Editing a helical minibinder against a carboxypeptidase regulatory-like domain

The surface covered by this binder lay on a carboxypeptidase regulatory-like domain-containing protein from the Terrabacteria group. It consisted mostly of loops, with a few strand residues among them, and mixed small or greasy side chains with scattered hydrogen-bonding groups. A 65-residue minibinder rested on it through two helices. All structures and binding effects described here were computed, and none was measured.

Target sequence: MKRIFTAIAVTLAIAACGSQPAAPAGTGIQGVVQSGPTCPVERINSPCPPHPLAATIVVRDAGGHEVARTHSGADGHFKLDVAPGTYTVVGLTIGSGMLPRPIPTTATVTAGSYTTVTVEYDSGIR

Starting binder sequence: DPLIDYLIRSNIYLIRLIREIRDFLRRNAHSEDAREERREARFQLRGYRTALRQSTQALIQALNA

The two are predicted to dock like this:
Amino acid sequence: MKRIFTAIAVTLAIAACGSQPAAPAGTGIQGVVQSGPTCPVERINSPCPPHPLAATIVVRDAGGHEVARTHSGADGHFKLDVAPGTYTVVGLTIGSGMLPRPIPTTATVTAGSYTTVTVEYDSGIR
Amino acid sequence: DPLIDYLIRSNIYLIRLIREIRDFLRRNAHSEDAREERREARFQLRGYRTALRQSTQALIQALNA
Repeated sequence: MKRIFTAIAVTLAIAACGSQPAAPAGTGIQGVVQSGPTCPVERINSPCPPHPLAATIVVRDAGGHEVARTHSGADGHFKLDVAPGTYTVVGLTIGSGMLPRPIPTTATVTAGSYTTVTVEYDSGIR
Repeated sequence: DPLIDYLIRSNIYLIRLIREIRDFLRRNAHSEDAREERREARFQLRGYRTALRQSTQALIQALNA
């Protein structure tokens, strides 16, 4: 007879306590990570598109708790599964006072789809 | 040429970022308080180096077209 409650039950109030397991199929957040602006002045024939960025992306719930993280590739793309809800999505900083600086954004996730967001870093170029 | 202008600006931006990240890593090489930031900086540095190689190759091709 085994009682796994003793060691594990308290570890996670997450899905276990909520009685909510993993995200439903096809449910989460996707998008691109980018840093911008890439030049001080944009012109009609000389655009300054944001630059894609490989970074670690963190997803936090309404209480500020991290519920998931992932990496973007060199092309900036990322995709991760999370349960329905409203989240703050933000890249990790590489140092206080350092540029590029992460900017948080909000994502609302509904079952059966991936909400697309753009995760921004401020390059500091003015 | 807009493509060439963009690629030159991208290269200048990436070179500056790579230099700044390397300087941060050097200054904070032994700081316990910066351990997580160094890990992220090294990860981002690999991405920027890859992007710089790709942007440089695209620039060379655009100049030879």

The binder's first helix ran past target Pro49, His51, Pro100 and Ile125, while the second covered Leu53 to Thr56, His71 and the loop around Ile94. Each round edited the parent sequence, the best design up to that point.

Round 1 made the edit Phe43Val in the second helix, where the ring had rested against target Ala54, Ala55 and His71. Predicted affinity was far lower. No reliable binding pose emerged, perhaps because valine was too short to span this patch.

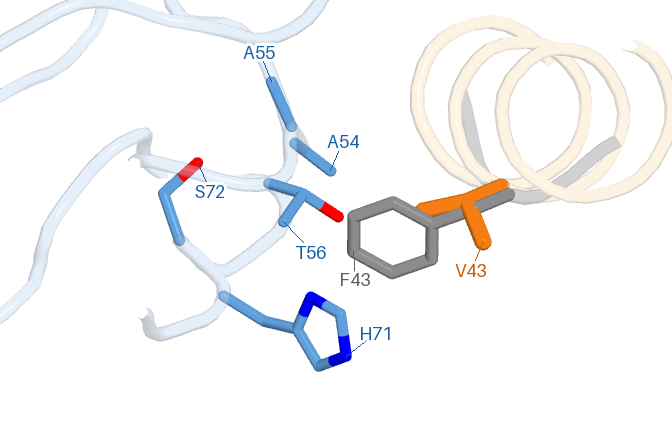
Phe43Val laid onto the parent pose near target Ala54, Ala55 and His71, with the old side chain gray, the new one orange and target residues blue. In every panel, a dashed line is a polar contact in that particular model; the text follows the consensus of the predictions, so the two can differ.

In round 2, Leu14Ile altered a first-helix residue that touched target His51. The modelled interaction was essentially unchanged, and leucine stayed. Isoleucine met the same histidine, suggesting that either shape served there.

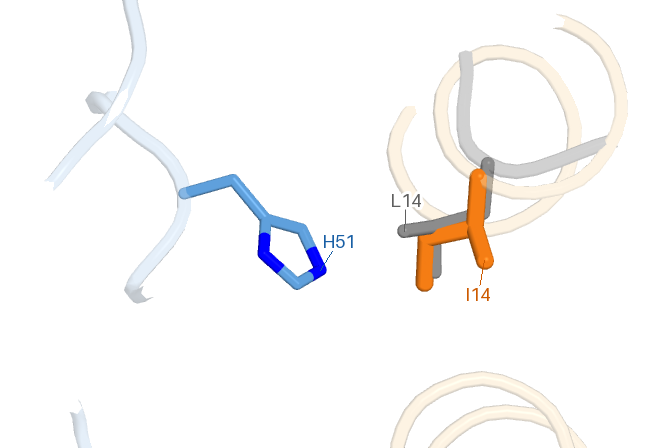
Leu14Ile beside target His51.

Round 3 tried Asp5Leu in the first helix, where aspartate had no lasting contact with the target. The edit was computed to be about neutral and was not kept. Leucine only grazed target Ser46, probably burying too little surface to matter.

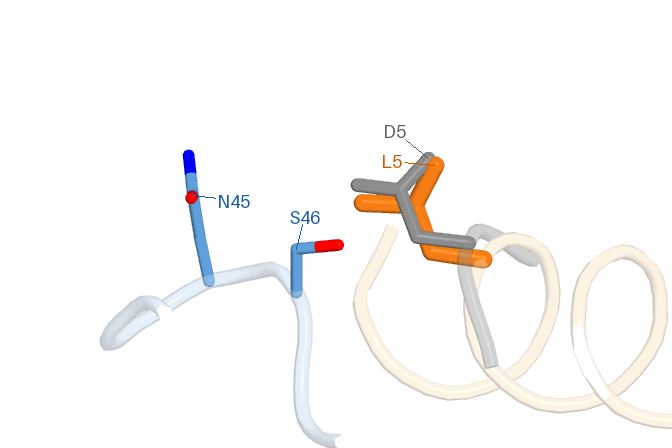
Asp5Leu near target Asn45 and Ser46.

Phe43Ser, in round 4, replaced the ring that covered target Ala54, Ala55 and His71. It was predicted to weaken binding greatly. The binder could not be placed with confidence, and a small polar side chain presumably left the patch uncovered.

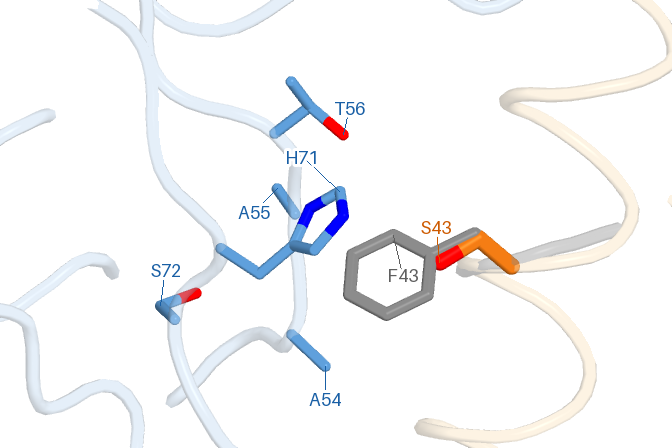
Phe43Ser laid onto the parent pose near target Ala54, Ala55 and His71.

Round 5 combined Glu37Asp and Ala41Ser in the second helix. Glu37 had lain against target Ile94 and Gly95 and hydrogen-bonded to the Ser96 backbone, while Ala41 had touched Ile94. The modelled interaction became much weaker, with no dependable pose. Shorter reach and added polarity could each have disturbed the fit to this loop, but the round did not separate them.

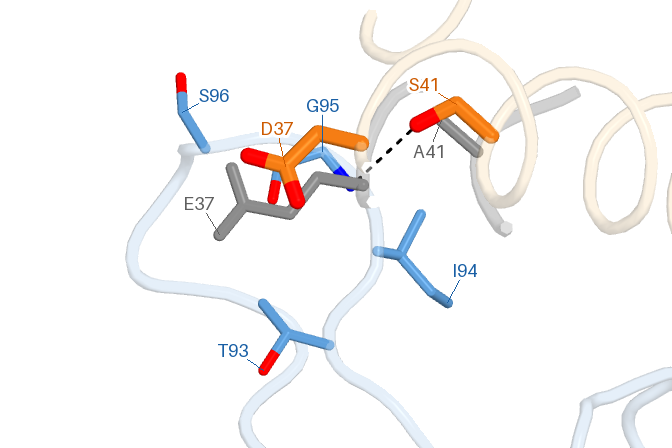
Glu37Asp and Ala41Ser beside the target loop from Thr93 to Ser96.

Round 6 paired Glu40Tyr with Tyr48Phe, also in the second helix. Glu40 had hydrogen-bonded to both the backbone and side chain of target Thr56 and packed against Thr56, Leu92 and Ile94; Tyr48 had leaned on target Leu53. The pair was computed to be strongly unfavorable and gave no trustworthy pose. Loss of the glutamate's hydrogen bonds was a plausible cause, although neither edit was tested alone.

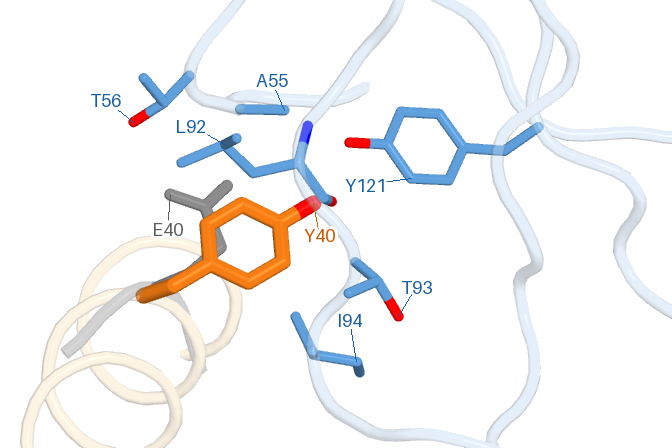
Glu40Tyr laid onto the parent pose near target Thr56, Leu92 and Ile94.

In round 7, Glu40Leu alone replaced the hydrogen-bonding partner of target Thr56. This was expected to hurt binding badly. No convincing complex formed in the model, which suggested that a greasy side chain near target Leu92 and Ile94 could not stand in for the carboxylate.

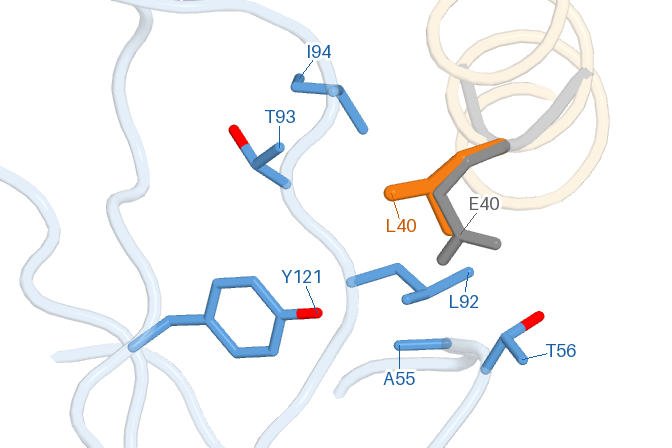
Glu40Leu laid onto the parent pose near target Thr56, Leu92 and Ile94.

Round 8 tested Tyr48Met, exchanging the ring that lay on target Leu53 for a flexible chain. Predicted affinity was higher, and the variant became the parent sequence. Methionine only brushed Leu53, so added contact did not explain the gain; the bulky ring may simply have fitted awkwardly.

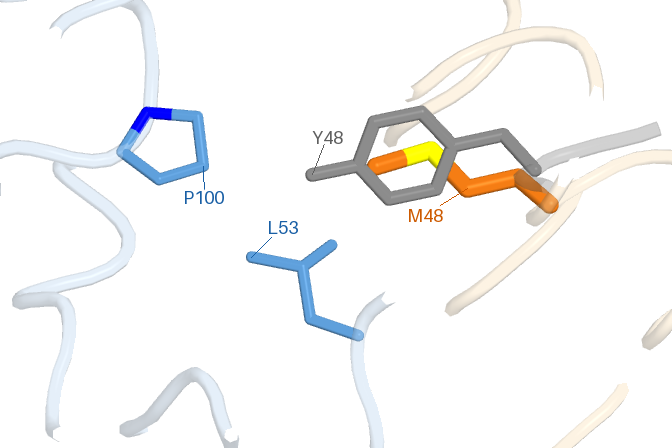
Tyr48Met near target Leu53 and Pro100.

Round 9 brought together Arg16Tyr and Glu40Met. Arg16, in the first helix, had no steady partner, whereas Glu40 held target Thr56. Together they were predicted to weaken binding sharply, and the pose became uncertain. Methionine could not reproduce the glutamate's hydrogen bonds, a likely cause, though the tyrosine may have contributed.

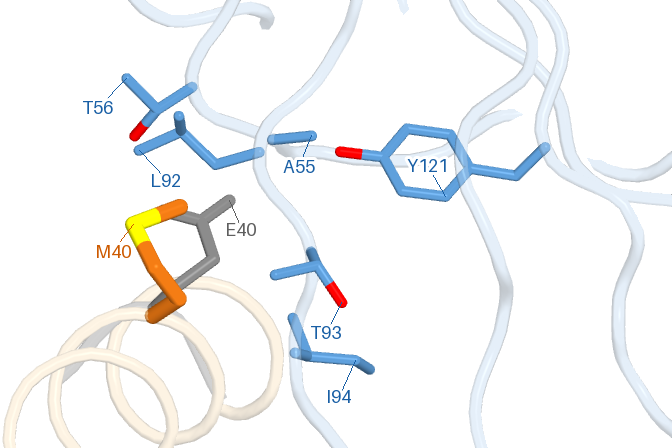
Glu40Met laid onto the parent pose near target Thr56, Leu92 and Ile94.

Round 10 took Ala41Ser by itself, at the methyl group that touched target Ile94. The edit was computed to be highly unfavorable. Serine hydrogen-bonded to the target Gly95 backbone and binder Phe24 gained contact with target Ser96, but binder Ile21 and Glu37 both lost target Ile94, and Glu37 also lost Gly95. The new bond apparently did not repay the lost packing, and this edit alone could have accounted for round 5.

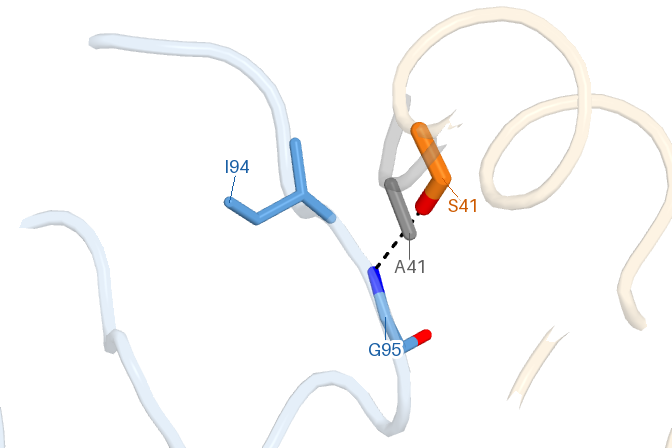
Ala41Ser beside target Ile94 and Gly95.

With Glu40Asp, round 11 shortened the side chain bonded to target Thr56 by one carbon while keeping its charge. The modelled interaction got weaker. Aspartate scarcely reached target Thr56, Arg69 and Leu92, and the binder shifted. Its Met48 and Ala51 met target Ile94 and Ala74, respectively, while its Tyr13 left target Ile125 and its Glu37 left Ile94 and Gly95. Charge seemed insufficient without the glutamate's reach.

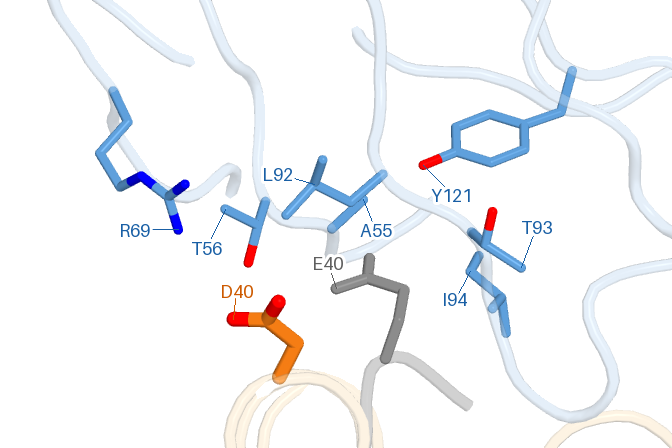
Glu40Asp among target Thr56, Arg69, Leu92 and Ile94.

Round 12 made Phe43His, changing the type of ring over target Ala54, Ala55 and His71. Predicted affinity fell steeply, and no reliable pose remained. Histidine is smaller and more polar than phenylalanine, so the patch appeared to need hydrophobic bulk beyond a flat ring.

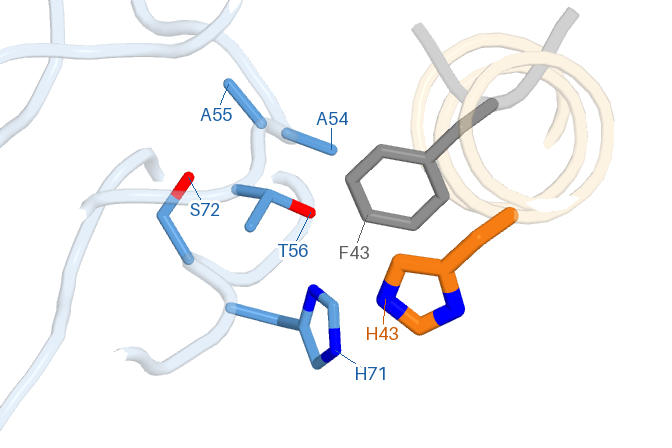
Phe43His near target Ala54, Ala55 and His71.

In round 13, Tyr13Phe removed a hydroxyl in the first helix. The tyrosine had hydrogen-bonded to target Ser35 and lain against Thr38, His51 and Ile125. The edit was predicted to strengthen binding and joined Met48 in the parent sequence. Phenylalanine kept those three packing partners and added target Ser35 and Ser123, while binder Arg16 settled on target Ile125 and Met48 on Leu53. Without the hydroxyl, the ring may have seated more closely.

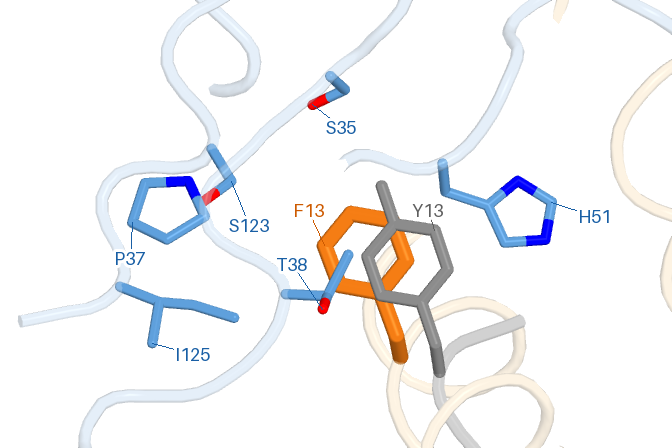
Tyr13Phe among target Ser35, Thr38, His51, Ser123 and Ile125.

Round 14 tried Glu40Ser at the residue that lay across target Thr56, Leu92 and Ile94. The modelled interaction was far weaker, with no well-defined pose. Serine can form hydrogen bonds but was probably too short to make them with Thr56.

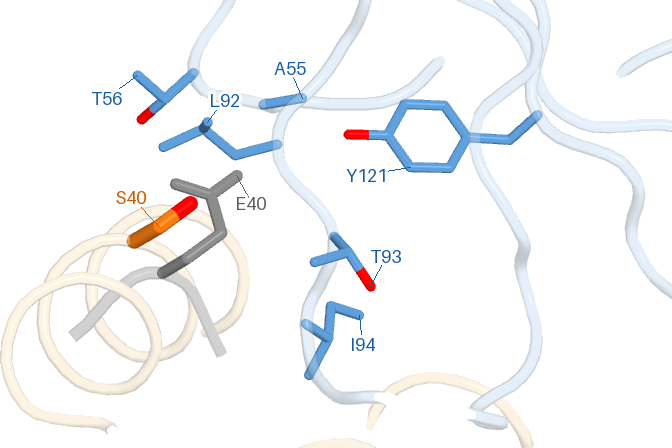
Glu40Ser near target Thr56, Leu92 and Ile94.

Ala41Met, in round 15, enlarged the side chain facing target Ile94. It was expected to hurt binding severely. The binder found no dependable placement, most likely because there was little room between the helix and the loop.

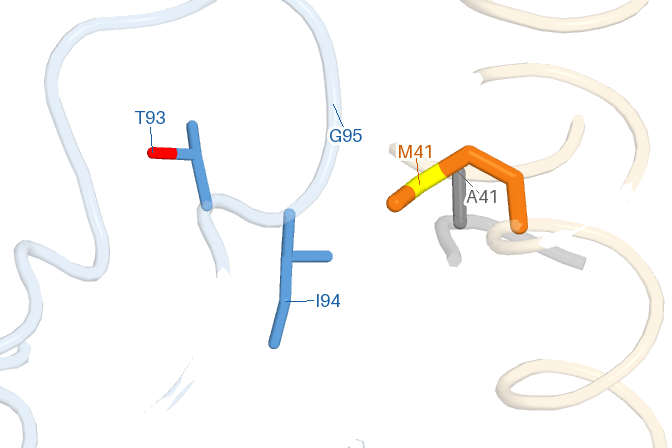
Ala41Met beside target Thr93, Ile94 and Gly95.

Round 16 combined Glu20Met and Met48Ala. Glu20, in the first helix, had grazed target Met98 and Leu99, and Met48 had rested on target Leu53. The pair was computed to be favorable, and both edits were kept. Met20 touched the same two residues just as lightly, and Ala48 had no steady partner. Binder Phe13 lost target Ser123, Ile21 lost Ile94, and Gln44 lost its hydrogen bond to target Tyr121. The contacts did not explain the gain, and neither edit could be credited alone.

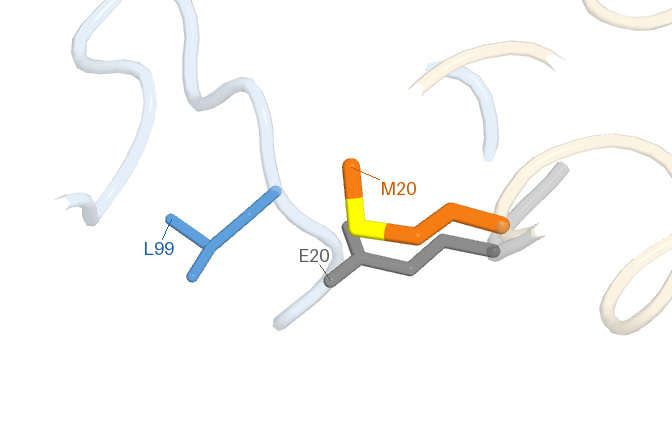
Glu20Met near target Leu99.

That variant was the best overall. It differed from the start by Tyr13Phe, Glu20Met and Tyr48Ala, its predicted affinity was far higher, and its interface was modelled with confidence.

Final binder sequence: DPLIDYLIRSNIFLIRLIRMIRDFLRRNAHSEDAREERREARFQLRGARTALRQSTQALIQALNA

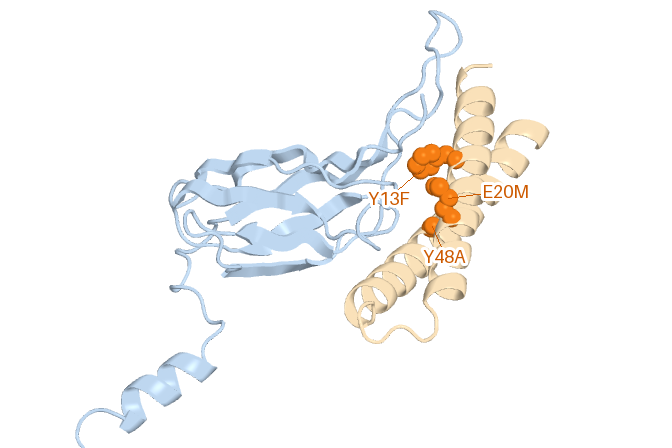
The final complex, with the target pale blue, the binder pale orange and the changed side chains Phe13, Met20 and Ala48 as orange spheres.

The predictions favored a binder anchored by three second-helix residues. Position 40 needed glutamate, apparently for a carboxylate long enough to reach target Thr56. Position 41 needed a small nonpolar alanine against target Ile94, and position 43 a large hydrophobic ring over target Ala54, Ala55 and His71. In the first helix, phenylalanine was preferred to tyrosine at position 13, against target Thr38, His51 and Ile125, while position 14 accepted leucine or isoleucine. Position 48 did not need its ring: methionine was favored there, and alanine more so when accompanied by Met20. The edits to avoid were those that shortened or neutralized Glu40, added bulk or polarity at Ala41, or made Phe43 smaller or more polar.